Student: The target is a nonstructural protein with this sequence: MIFKIFAIYDQKAGAYLPPFFLPTDGMATRTFSDCVNKEDHQFHAHPADYTLFGLGEFDDETAAIIPFEVVKSYGTGVEFIDQPPPEI

The starting design is a 73-residue minibinder: QSKISMKARLDLMEAQIDNIEEGLKSGELSKKEFVRALNLIYANTMAVLREVIGEELPEIKKRRQKKSKREYS

Computed backbone of the complex, before any changes:
Amino acid sequence: MIFKIFAIYDQKAGAYLPPFFLPTDGMATRTFSDCVNKEDHQFHAHPADYTLFGLGEFDDETAAIIPFEVVKSYGTGVEFIDQPPPEI
Amino acid sequence: QSKISMKARLDLMEAQIDNIEEGLKSGELSKKEFVRALNLIYANTMAVLREVIGEELPEIKKRRQKKSKREYS
């Protein structure tokens, strides 16, 4: 099975969080969005500091890692802030 | 040089699990694909759990096994 490889860059730390693997880009963008929109999550507190990147692919049968020629930016947490419902 | 809290890392892993579960429910993932994805997430979850729970886990595990008969039935 081919997985996509993702990592979240922490701009304040100047470092990536440990990479993670999901079957699709859509699952990864939803995963990041869920954290960004969780009120007690650090991604919610500082959404501009965190960027989701796609790094490449991983084949779980051969252990092959195929990096993308250019890492794919999905945007910072600011781009993933859902429009909050009308609130008092 | 701390990156993010352990809680934030666990919430990130929980979100990964939630999204592959939705993929299974929607038919985006087959059962085989779901199990393979879960195994990768599970390996990372176990590493984090060993870091957090290594200090407390024996006591929590003991309480859950012994005192939670009613809760498990």
């Amino acid at each position: 099975m081919i997985f996509k490889i993702f990592a979240i860059y922490d701009q304040k730390a100047g470092a990536y969080l440990p990479p993670f693997f999901l079957p699709t880009d859509g699952m990864a963008t939803r995963t990041f969005s869920d954290c960004v929109n969780k009120e007690d999550h650090q991604f919610h507190a500082h959404p501009a500091d965190y960027t989701l990147f796609g790094l490449g692919e991983f084949d779980d049968e051969t252990a092959a890692i195929i990096p993308f020629e250019v890492v794919k930016s999905y945007g910072t947490g600011v781009e993933f802030i859902d429009q909050p419902p009308p609130e008092i | 040089q701390s990156k993010i809290s352990m809680k934030a890392r666990l919430d990130l892993m929980e979100a990964q699990i939630d999204n592959i579960e939705e993929g299974l429910k929607s038919g985006e993932l087959s059962k085989k694909e779901f199990v393979r994805a879960l195994n990768l997430i599970y390996a990372n979850t176990m590493a984090v759990l060993r870091e957090v729970i290594g200090e407390e886990l024996p006591e929590i595990k003991k309480r859950r096994q012994k005192k939670s008969k009613r809760e498990y039935s």

How do they fit together?

Tutor: The binder's opening loop lies against target L17, Q42 and F43. Its first helix runs past target H41, C35 and T31, and the following loop meets target P23 and M27. Its second helix covers target F3, F21 and F58. All structures and binding outcomes here are computed estimates, with no measurement behind them. Each mutant is compared with the reference, the best design so far.

Student: Binder E28 touches target M27 and forms a salt bridge with R30. What does E28R do?

Tutor: Predicted affinity falls. The arginine sits close to target R30, so an attraction has probably become a repulsion.

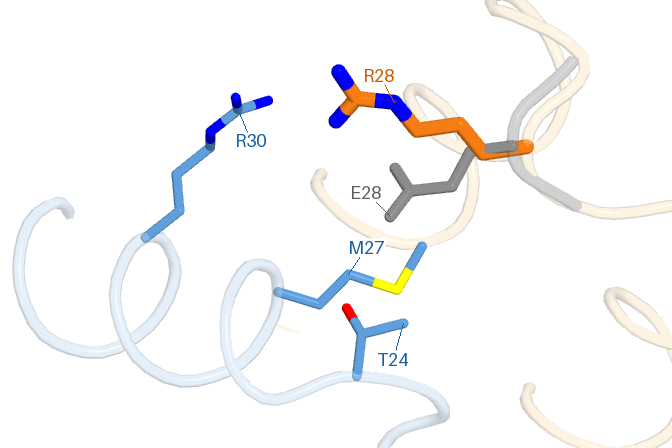
E28R beside target T24, M27 and R30, with the old side chain gray, the new one orange and target residues blue. Only one of the repeated predictions is pictured each time, with dashes for its possible hydrogen bonds; some don't hold up in repeat predictions, and the text doesn't count them.

Student: In the first helix, binder A15 rests on target T31. What about A15S?

Tutor: The modelled interface is about as good as before, so the reference stays. Serine hydrogen-bonds to target D34 and the T31 backbone, but binder E28 loses its salt bridge. The new bonds may only repay the cost of taking a hydroxyl out of water.

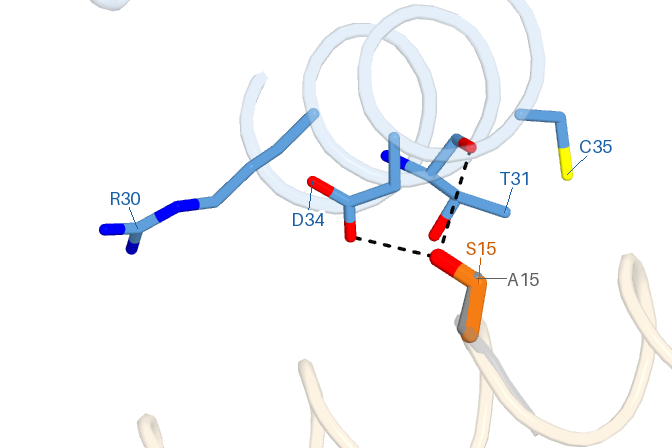
A15S with target R30, T31, D34 and C35.

Student: Binder I4, in the opening loop, nestles among target L17, Q42, F43 and Y50. How does I4M fare?

Tutor: The modelled interface deteriorates. Methionine keeps only L17 and F43, and binder E28's salt bridge is lost too. Branched isoleucine seems to fill this spot better than a flexible chain.

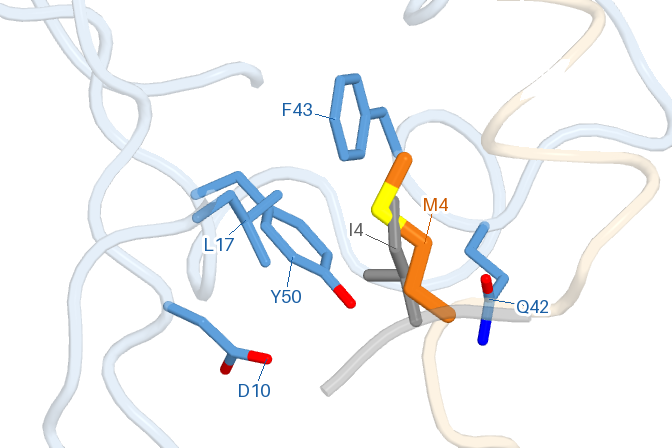
I4M with target D10, L17, Q42, F43 and Y50.

Student: And D11T? That first-helix aspartate touches target K38 and H41, near the like-charged D40.

Tutor: Predicted affinity holds steady, and the mutation is not kept. Threonine retains both contacts without the charge conflict. Elsewhere, binder S2 gains contacts while E28 and R36 lose some, so the effects may cancel.

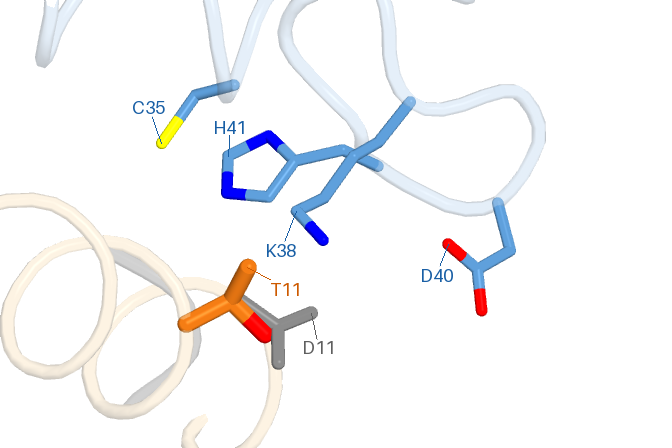
D11T with target C35, K38, D40 and H41.

Student: Back at binder A15, whose partner is target T31, what happens with A15F?

Tutor: Predicted affinity rises, and this mutant becomes the reference. The ring spreads across target T31, D34, C35 and K38, probably burying surface that alanine and serine cannot reach. Binder S2 also picks up target D10 and L17, although E28 loses its salt bridge and R36 leaves target F3.

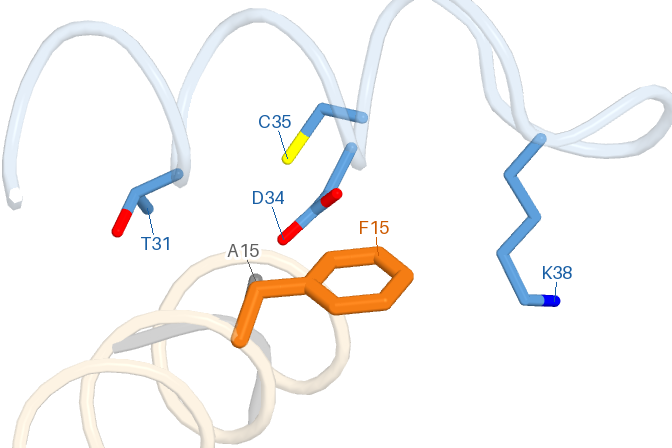
A15F with target T31, D34, C35 and K38.

Student: Binder K3 only grazes target D10 and Q42. Does K3H matter?

Tutor: The modelled interface is essentially unchanged in quality, so lysine stays. Histidine makes a backbone hydrogen bond to target Q42, but the side chain at this loop position apparently contributes little.

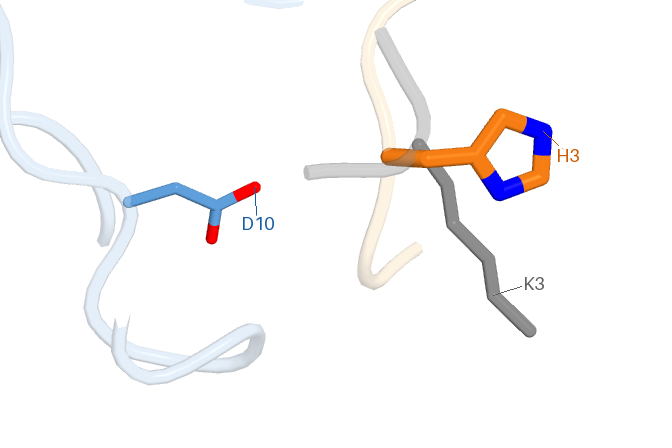
K3H with target D10.

Student: In the second helix, binder N44 lightly brushes target P19, F20 and F21. What comes of N44E?

Tutor: A fall in predicted affinity. Glutamate only skims target P18, P19 and F20. Those nonpolar rings offer no positive partner, which may make a charge costly here.

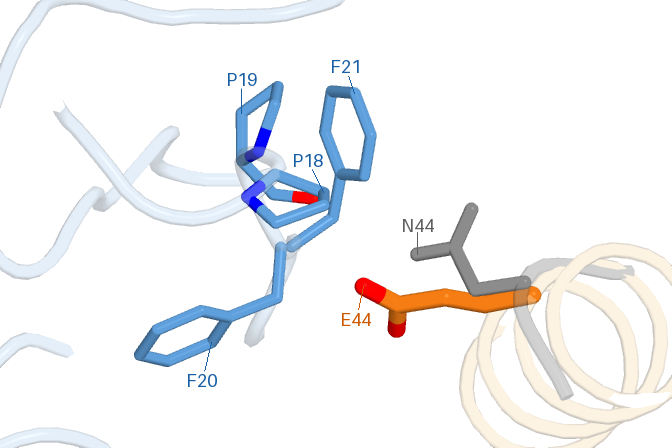
N44E with target P18, P19, F20 and F21.

Student: Binder S5 hydrogen-bonds to target Q42 through both backbone and side chain. What about S5Q?

Tutor: The modelled interface deteriorates sharply. Both bonds disappear, and binder S2 lets go of target D10 and L17. The longer glutamine probably keeps the opening loop from seating closely.

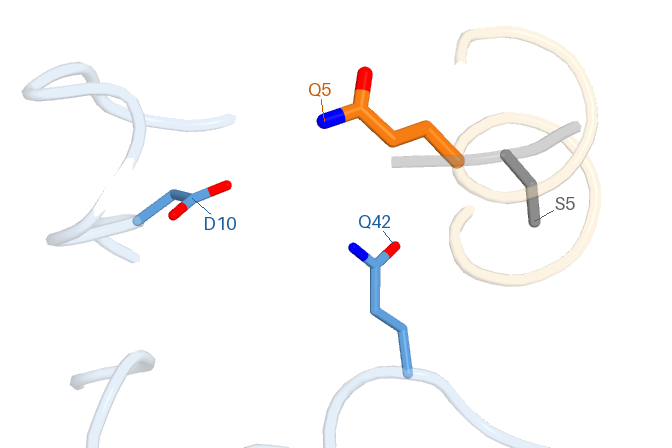
S5Q with target D10 and Q42.

Student: Early in the first helix, binder A8 sits against target H41 and makes a backbone hydrogen bond to it. How does A8V do?

Tutor: Predicted affinity falls steeply. Valine touches target H41, Q42 and F43, but the hydrogen bond is gone and binder S2 and I4 lose contacts. Its branched bulk likely wedges the helix away.

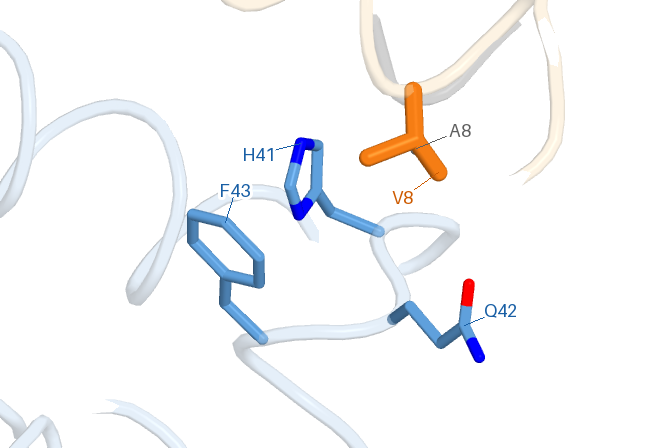
A8V with target H41, Q42 and F43.

Student: Between the helices, binder L29 lies on target P23 and M27. What does L29F give?

Tutor: A large fall in predicted affinity. The binder cannot be placed reliably, so there are no new contacts to interpret. The ring may be too bulky for leucine's space.

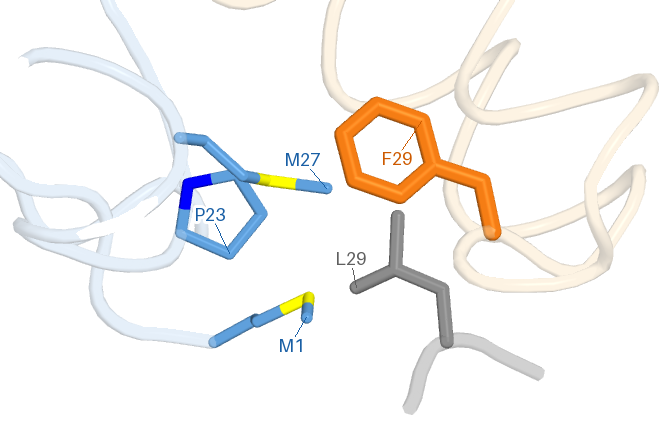
L29F with target M1, P23 and M27.

Student: In the reference, binder I4 touches target L17, Q42 and Y50. What about I4E?

Tutor: Here the modelled interface deteriorates badly. Glutamate hardly reaches Q42, and binder S2 loses its hold as well. Together with methionine's result, this suggests that the site needs both nonpolar character and a particular shape.

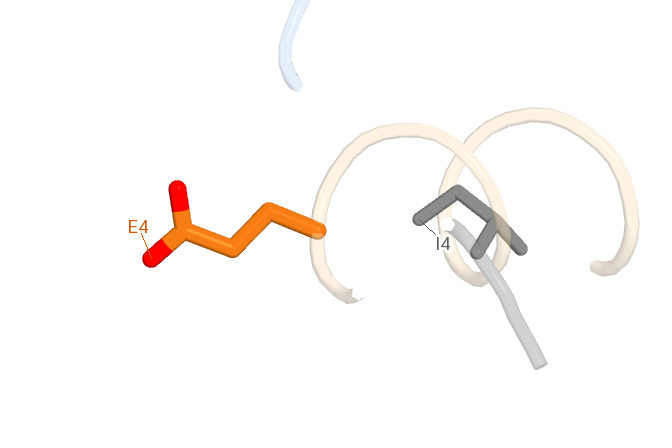
I4E with the old binder laid onto the new pose and no target residue close enough to be drawn.

Student: Binder E33, in the second helix, leans on target M1. How does E33Y turn out?

Tutor: Predicted affinity falls a long way, and no trustworthy arrangement of the complex emerges. Crowding by tyrosine is possible, but there are no contacts to confirm it.

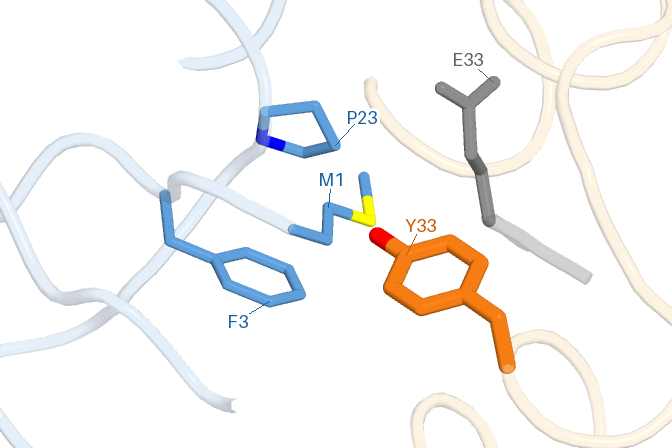
E33Y laid onto the earlier design's pose, with target M1, F3 and P23.

Student: And L29H, at the leucine covering target P23 and M27?

Tutor: The modelled interface deteriorates severely, leaving the binder's position uncertain. Since both a polar and a nonpolar ring do poorly, leucine's shape probably matters.

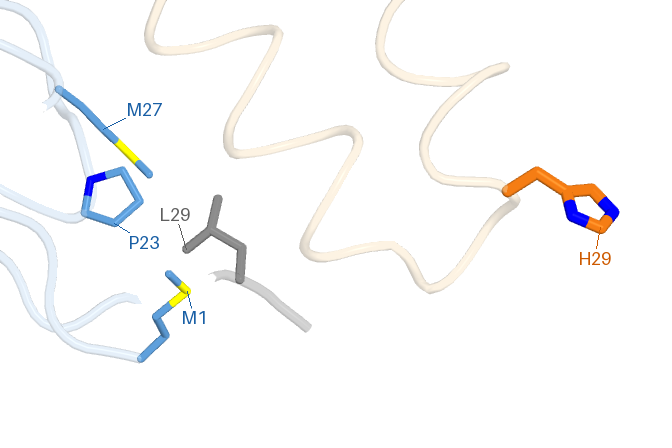
L29H laid onto the earlier design's pose, with target M1, P23 and M27.

Student: Binder F15 spans target T31, D34, C35 and K38. What does F15W do?

Tutor: Predicted affinity falls far below the reference. Tryptophan keeps the other partners but loses K38. The site seems to suit a phenyl ring, with alanine and serine too small and the indole an awkward fit.

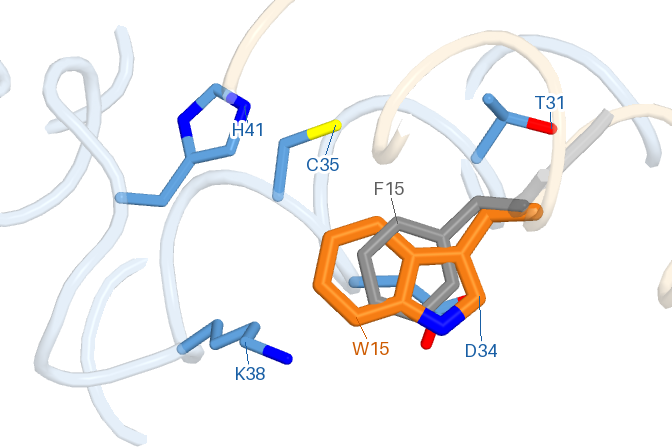
F15W with target T31, D34, C35, K38 and H41.

Student: Binder R9, in the first helix, scarcely reaches target P18. What about R9W?

Tutor: The modelled interface improves, and R9W joins A15F in the reference. Tryptophan settles against P18, and the favorable stacking of aromatic rings on proline may explain the gain. Binder L12 also gains target F20 and T31, while the opening loop trades some contacts.

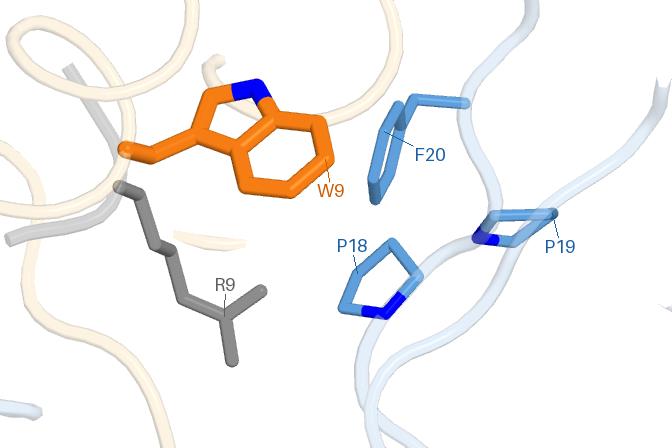
R9W with target P18, P19 and F20.

Student: In the second helix, binder A37 rests against target F3 and P23. What follows from A37S?

Tutor: Predicted affinity rises, so this mutation is carried forward. Serine makes only glancing contact with target M1, F3 and P23, which does not explain the improvement.

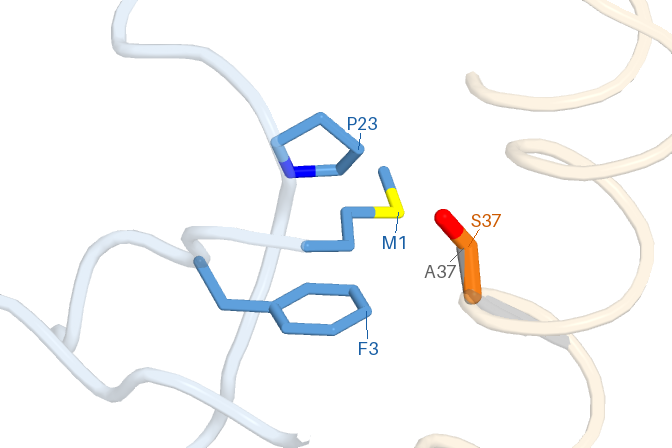
A37S with target M1, F3 and P23.

Student: Which design is best overall?

Tutor: R9W/A15F/A37S, with a confidently modelled interface and predicted affinity far above the start. Its sequence is: QSKISMKAWLDLMEFQIDNIEEGLKSGELSKKEFVRSLNLIYANTMAVLREVIGEELPEIKKRRQKKSKREYS

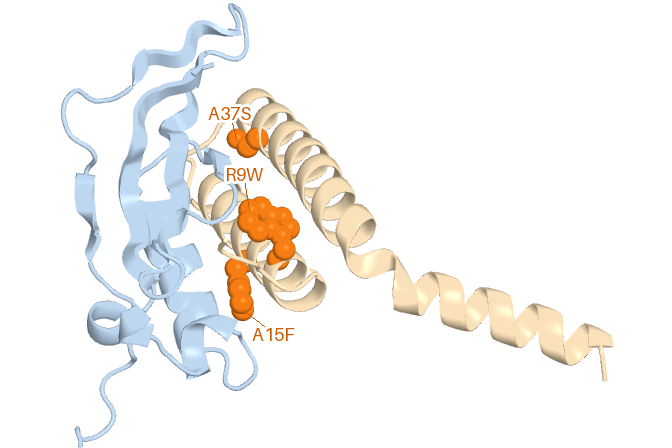
The final complex, with the target pale blue, the binder pale orange and the R9W/A15F/A37S side chains as orange spheres.

Student: So what does this target want from a binder?

Tutor: The predictions favor well-fitted aromatics on the first helix: phenylalanine at binder position 15 across target T31, D34, C35 and K38, and tryptophan at 9, which ends up against target P18 and F20. Near target H41, Q42 and F43, they favor branched, nonpolar isoleucine at 4, with small serine at 5 and alanine at 8 preserving backbone hydrogen bonds. Around target M1 and P23, they prefer leucine at 29, glutamate at 33 and serine at 37.

The mutations at binder positions 3 and 11 make little predicted difference. The predictions argue against a positive charge facing target R30, glutamate at binder positions 4 or 44, extra bulk at 5 or 8, tryptophan at 15, and rings at 29 or 33.